Mutating an antibody Fv against a weevil fatty-acid binding domain

The target was a lipocalin/cytosolic fatty-acid binding domain-containing protein from Curculionidae: MSKLVGKYTHVRSENLDEYFKAVGVPYIPRKMMCASNPTIDISKSDDGKWTINTSTLFRTSTYTFNLGEEYEENMPGVVIKCTANLSDDKLIIECVSPDNSKVLRVYETTDDGMTITYKHEASGKEAVRHFKRTE

The starting antibody Fv was: VH: EVQLVQSGAEVKKPGSSVKVSCKASGGTFSEFTFSWVRQAPGQGLEWMGVIIPIYGSTNYAQKFQGRVTITADESTSTAYMELSSLRSEDTAVYYCARTLNDDDKDEDIDYWGQGTLVTVSS VL: NFMLTQPHSVSESPGKTVTISCTRSSGDIFFAGVQWYQQRPGSAPTTVIYDGIMRPSGVPDRFSGSIDSSSNSASLTISGLKTEDEADYYCQSRRFFSRFSVFGGGTKLTVL

The site comprised a largely helical stretch from D17 to M33, a strand-and-loop patch from M75 to I80, and residues around D99 and S123. Below, binder residues carry the label VH or VL, and unlabelled residues are the target's. Numbering is sequential along each chain and follows no antibody scheme. The structures and binding effects, however plausible, were computed rather than measured. Each mutant was built from and compared with the reference, the best design up to that point.

Mutant 1. VL R95→K and VL F97→H altered CDR-L3. The arginine had rested against D99, while the phenylalanine had packed against V23, M75, I80 and V103 and made a backbone hydrogen bond to S101. The predicted verdict was detrimental. The mutant could not be placed reliably on the target, but a polar histidine may have suited that greasy patch poorly.

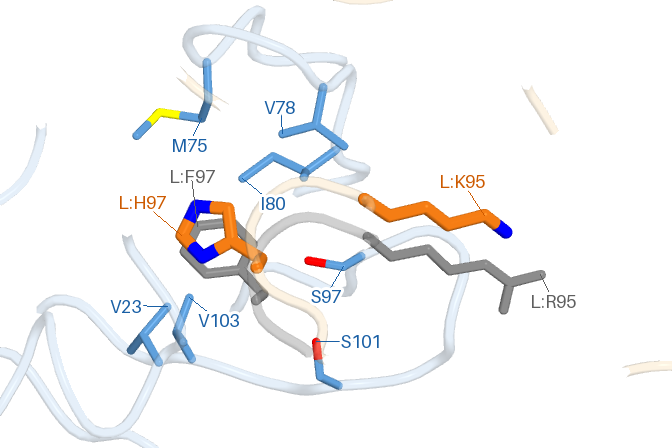
VL F97→H and VL R95→K with V23, M75, I80 and S101, showing old side chains in gray, new ones in orange and target residues in blue. Throughout, dashed lines are the polar contacts of just the one model drawn; only those that persist from model to model count as bonds in the text.

Mutant 2. VL M54→V shortened a CDR-L2 residue lying against I28, and VL R99→T replaced a CDR-L3 arginine that grazed K21. The modelled interface was plausibly as stable as before. Valine still met I28, threonine found no lasting partner, and VL D28 settled against P76. A smaller hydrophobic side chain apparently sufficed beside I28.

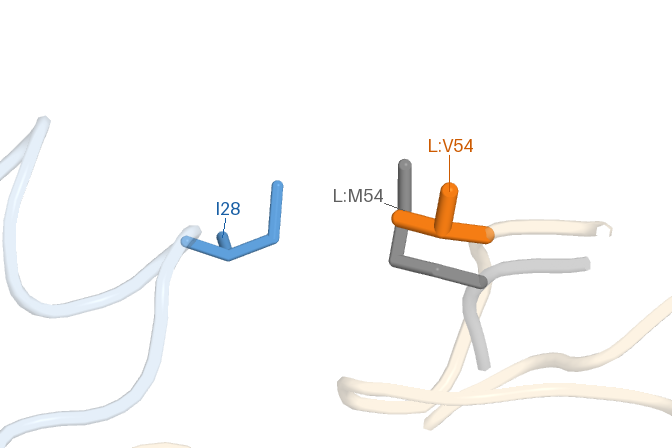
VL M54→V beside target I28.

Mutant 3. VL F31→N replaced a CDR-L1 ring touching P29 and P76, and VL F97→R replaced the ring against V23, M75, I80 and V103. This variant was predicted to bind far worse. No dependable pose emerged. Trading two hydrophobic contacts for polar and charged groups was the likely cause, though their shares could not be separated.

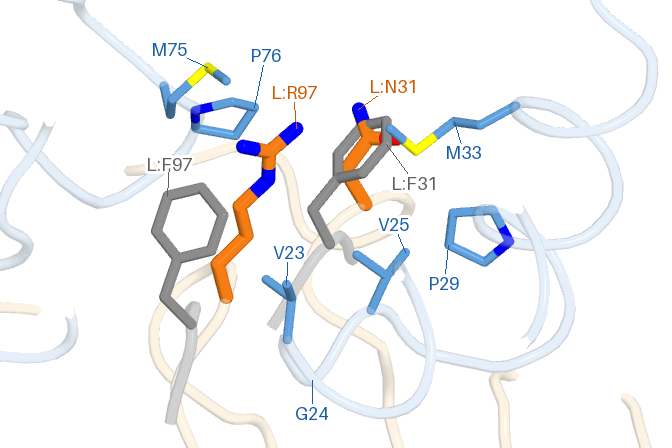
VL F97→R and VL F31→N with target V23, P29, M75 and P76.

Mutant 4. VH K105→I changed a CDR-H3 residue with no stable contact. In CDR-L1, VL D28→Q changed one that brushed P76 and G77, and VL A32→Y one that brushed P26. The computed verdict was unfavorable. The binding geometry was uncertain, so crowding by the much larger tyrosine was only a possible explanation.

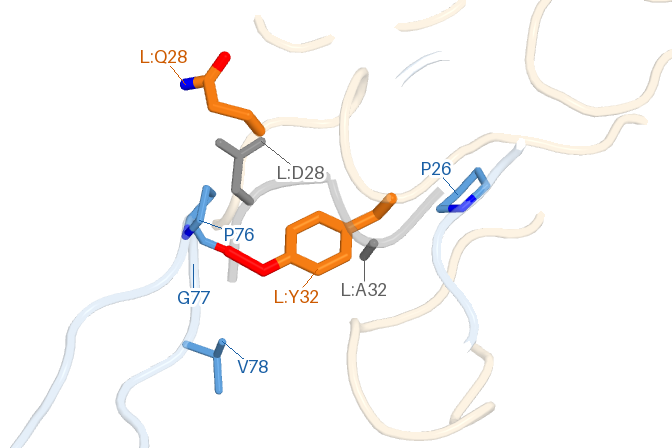
VL A32→Y and VL D28→Q with target P26, P76, G77 and V78.

Mutant 5. VH N101→S and VH D103→S altered CDR-H3, where the asparagine had leaned on K21 and the aspartate had formed a salt bridge with it, close to the like-charged D17. Predicted interface stability was about unchanged. VH S101 lost steady contact and VH S103 only skimmed R30. VH D104 may have compensated by pairing with K31, although it too approached D17.

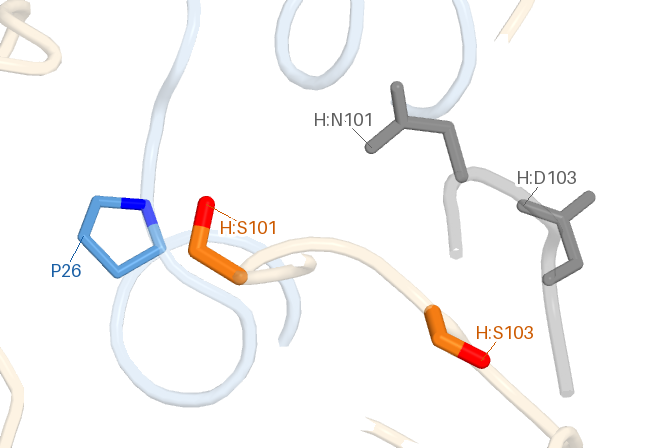
VH D103→S and VH N101→S with target P26, the old binder laid onto the new pose.

Mutant 6. VL F31→I removed the ring against P29 and P76, and VL R94→L removed a CDR-L3 side chain hydrogen-bonded to the G24 backbone. Binding was expected to be weaker. No trustworthy pose was found. Branched isoleucine may have covered the prolines less well than a flat ring, and leucine's side chain could not donate a hydrogen bond.

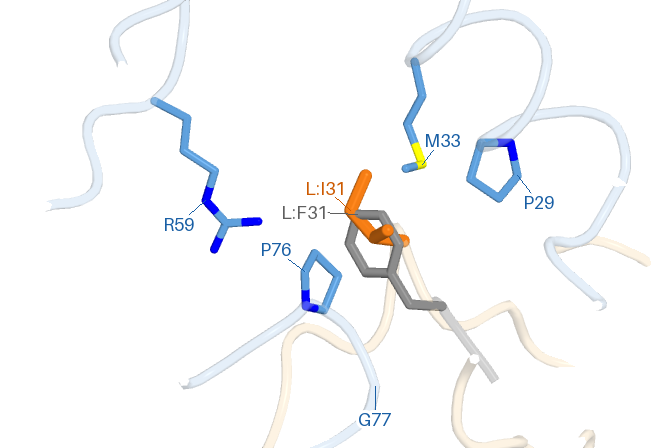
VL F31→I with target P29, M33 and P76.

Mutant 7. VH I54→A trimmed a CDR-H2 residue without a lasting contact, and VL M54→F replaced the methionine on I28. The predicted verdict was beneficial, and both mutations entered the reference. Phenylalanine reached Y27 as well as I28, although VL D51 lost its hydrogen bond to the Y27 backbone. Added aromatic packing probably outweighed that loss, but the alanine may also have contributed.

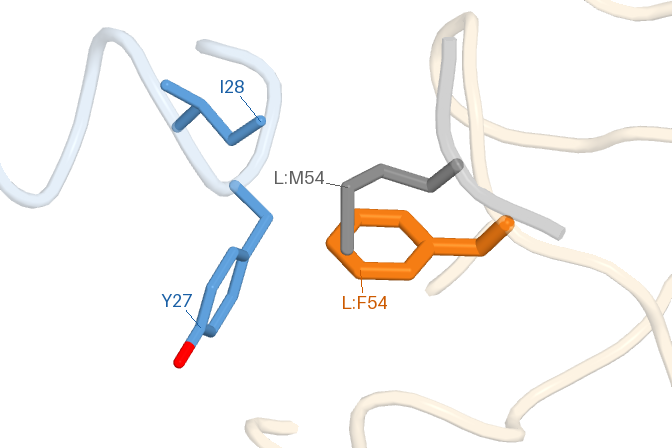
VL M54→F beside target Y27 and I28.

Mutant 8. VH D103→G, VL R94→K and VL F97→L came together. In the new reference, the aspartate made a backbone hydrogen bond to K21, the arginine bonded to G24, and the ring touched V23, M75 and I80. The modelled interface was about equally stable. Glycine kept the backbone bond, lysine lost contact, and VL D51 gained packing against P26. Leucine met V23 and I80 and made a backbone bond to S101, suggesting that a sizeable aliphatic group could stand in for the ring.

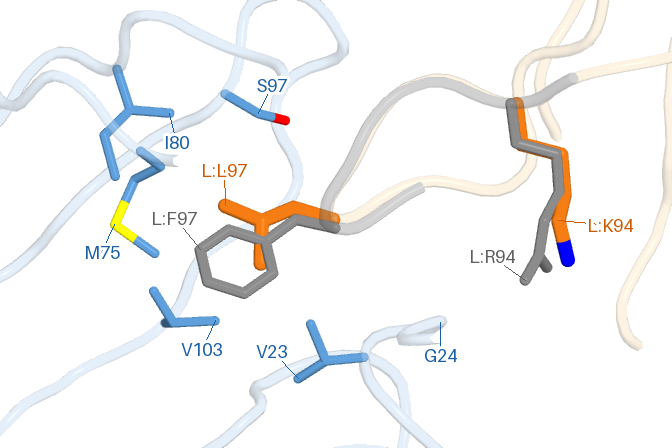
VL F97→L and VL R94→K with target V23, G24, M75 and I80.

Mutant 9. VH L100→P changed a CDR-H3 residue with no steady partner, VH D103→G the aspartate bonded to K21, and VL F97→G the ring on V23, M75 and I80. The variant was predicted to bind worse. Proline stayed unengaged and both glycines only grazed the target, while VL F31 lost M33 and VL F96 lost V78. Since VH D103→G had been tolerated in mutant 8, the missing ring or a proline-distorted loop seemed the likelier cause.

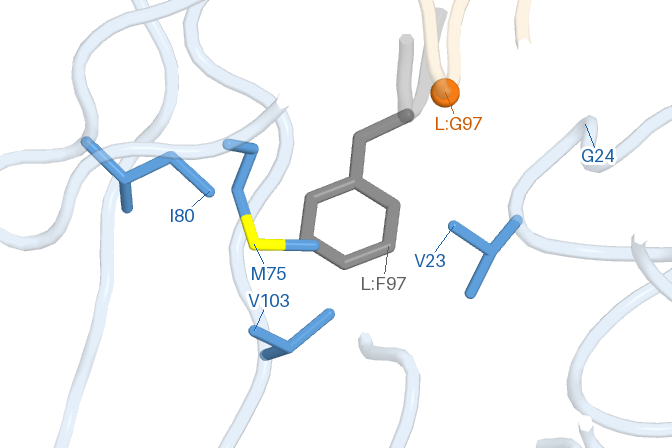
VL F97→G with target V23, G24, M75 and I80.

Mutant 10. VH D110→T changed a CDR-H3 residue lacking stable contact, and VL F31→W enlarged the ring on P29, M33 and P76. The computed effect was inconsequential. Tryptophan touched the same residues and threonine gained none, which may explain why the extra bulk made little difference.

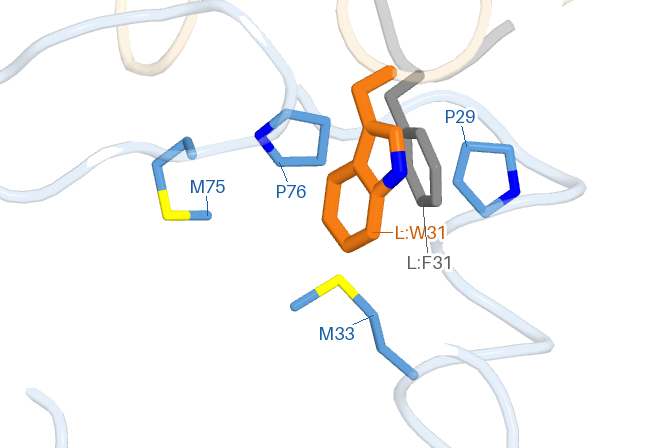
VL F31→W with target P29, M33, M75 and P76.

Mutant 11. VL F31→W, at the ring on P29, M33 and P76, was now paired with VL A32→G, at the alanine brushing P26. The modelled interface was plausibly more stable, and both mutations were carried forward. Tryptophan added M32 to its contacts, and glycine still brushed P26. Elsewhere, VH Y55 gained A22 and VL R94 lost its G24 bond. Comparison with mutant 10 suggested that removing the neighboring methyl group gave the larger ring room or flexibility to settle, though glycine was never tested alone.

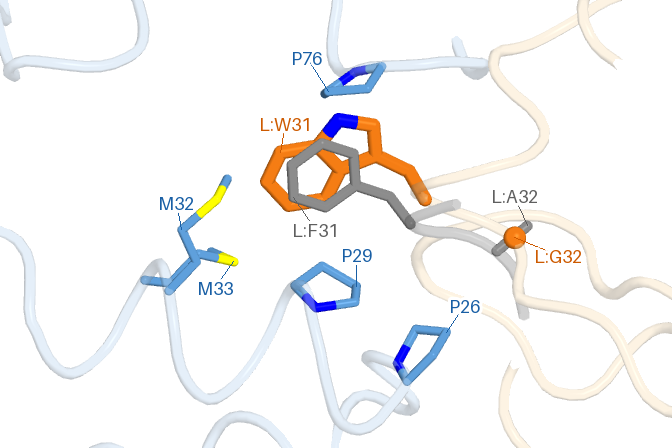
VL F31→W and VL A32→G with target P26, P29, M32, M33 and P76.

Mutant 12. VH Y55→F took the hydroxyl from a CDR-H2 tyrosine lying against A22, A122 and S123, and VL G32→L added bulk beside P26. Predicted binding was much weaker. Phenylalanine retained only S123, and leucine pressed against G77. Lost tyrosine contacts, a crowded CDR-L1 or both could have been responsible.

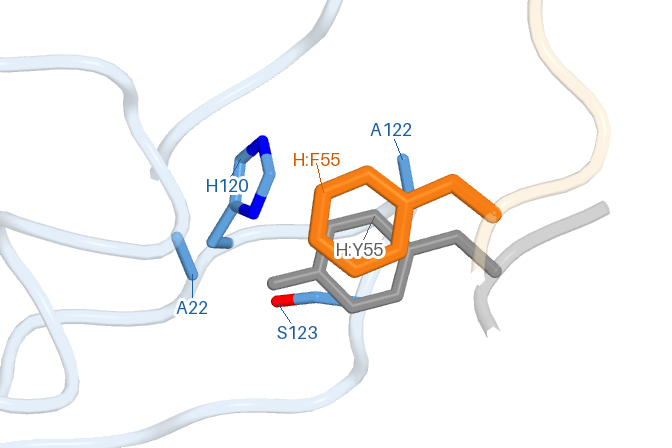
VH Y55→F with target A22, H120, A122 and S123.

Mutant 13. VH D103→P and VL R94→G replaced residues that by now only skimmed the target, at K21 and at G24 to P26 respectively. The predicted verdict was neutral. Proline packed against Y27 and glycine had no lasting contact. VH D102 gained a salt bridge to K21, and VH D104 hydrogen-bonded to Y27 while nearing the like-charged D17. However, VH D106 lost Y27 and VL W31 lost M32, so gains and losses seemingly cancelled.

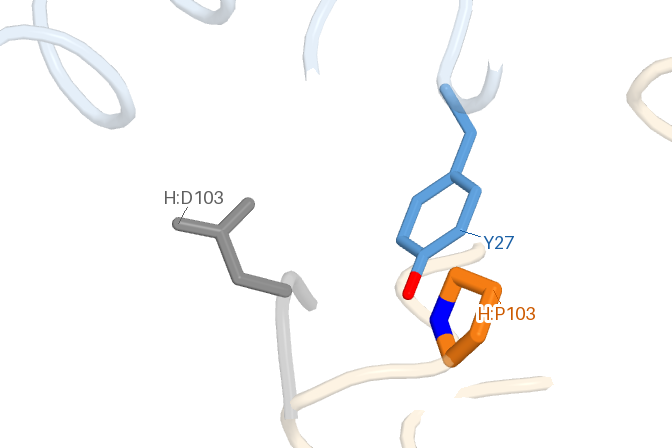
VH D103→P with target Y27, the old binder laid onto the new pose.

Mutant 14. VL D51→F replaced a CDR-L2 aspartate against Y27, VL R94→K the arginine skimming G24 to P26, and VL F97→D the ring on V23 and I80. The interface was predicted to be far less stable. With no reliable pose, new contacts were unknown. The cost of burying a carboxylate among hydrophobic residues was a likely factor.

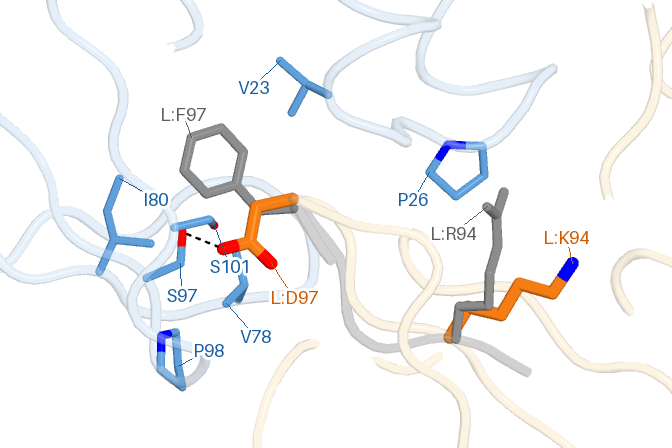
VL F97→D and VL R94→K with target V23, P26, V78 and I80.

Mutant 15. VL D28→M and VL G32→L changed residues in light contact, the first with P76 and G77 and the second with P26, while VL I53→V shortened a CDR-L2 residue packed against I28. The variant was expected to bind far worse. Methionine grazed G77, leucine lay against P76 and G77, and valine hardly reached I28. VH N101 gained K21, and VL D51 lost Y27. A second large drop involving VL G32→L cast suspicion on bulk there, without isolating it.

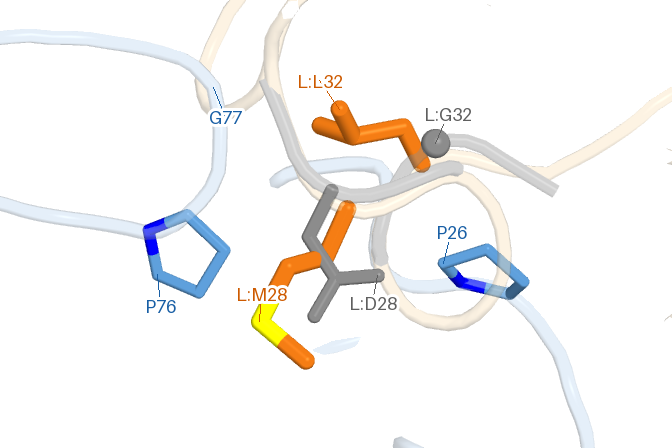
VL G32→L and VL D28→M with target P26, P76 and G77.

Mutant 16. VH F34→Y, VH S57→T and VH D110→T changed one residue in each heavy-chain CDR, none in steady contact with the target. The computed verdict was beneficial, and all three joined the reference. Of these, only VH T57 reached the target, brushing A122. VH D103 regained its backbone bond to K21, VL F97 gained V78, and VL F96 exchanged V25 and M75 for G77. Direct contacts did not explain the gain, which may have come from subtle loop repositioning.

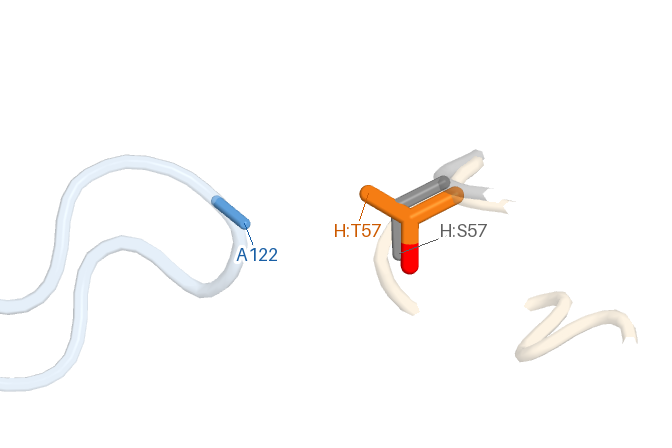
VH S57→T beside target A122.

Mutant 16 was the best design overall and was predicted to bind far better than the start. It carried VH F34→Y, I54→A, S57→T and D110→T, together with VL F31→W, A32→G and M54→F.

Its sequence was: VH: EVQLVQSGAEVKKPGSSVKVSCKASGGTFSEFTYSWVRQAPGQGLEWMGVIIPAYGTTNYAQKFQGRVTITADESTSTAYMELSSLRSEDTAVYYCARTLNDDDKDEDITYWGQGTLVTVSS VL: NFMLTQPHSVSESPGKTVTISCTRSSGDIFWGGVQWYQQRPGSAPTTVIYDGIFRPSGVPDRFSGSIDSSSNSASLTISGLKTEDEADYYCQSRRFFSRFSVFGGGTKLTVL

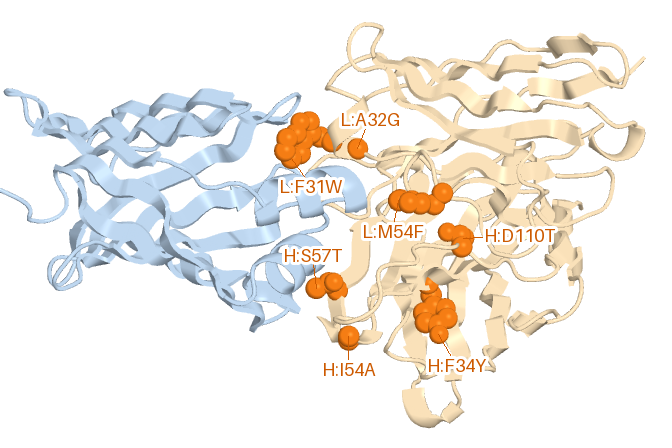
The whole final complex, with the target in pale blue, the binder in pale orange and side chains that differ from the start as orange spheres.

The predictions favored a binder whose light chain covered the target's hydrophobic surface. In the confidently modelled final interface, VL F30 and VL W31 together spanned I28, P29, M32, M33 and P76, with tryptophan faring best alongside glycine at VL 32. VL I53 met I28, and an aromatic ring at VL 54 suited Y27. VL F96 lay along P76 to V78, and VL F97 against V23, V25, M75 and V78. VL 97 appeared to need a large hydrophobic side chain, either phenylalanine or leucine.

Around these contacts, the models favored keeping VH Y55 against A22, A122 and S123. The acidic CDR-H3 faced basic residues, with VH D106 pairing with K21, R30 and K31, and VH D103 with K125. VL R94, VL S98 and VL R99 supplied hydrogen bonds, although VH 103, VL 94 and VL 99 had all tolerated substitution in earlier references. Because mutations always came in groups, the cautions remained inferences: the predictions argued against polar, charged or absent side chains at VL 97, non-aromatic residues at VL 31, and bulk at VL 32.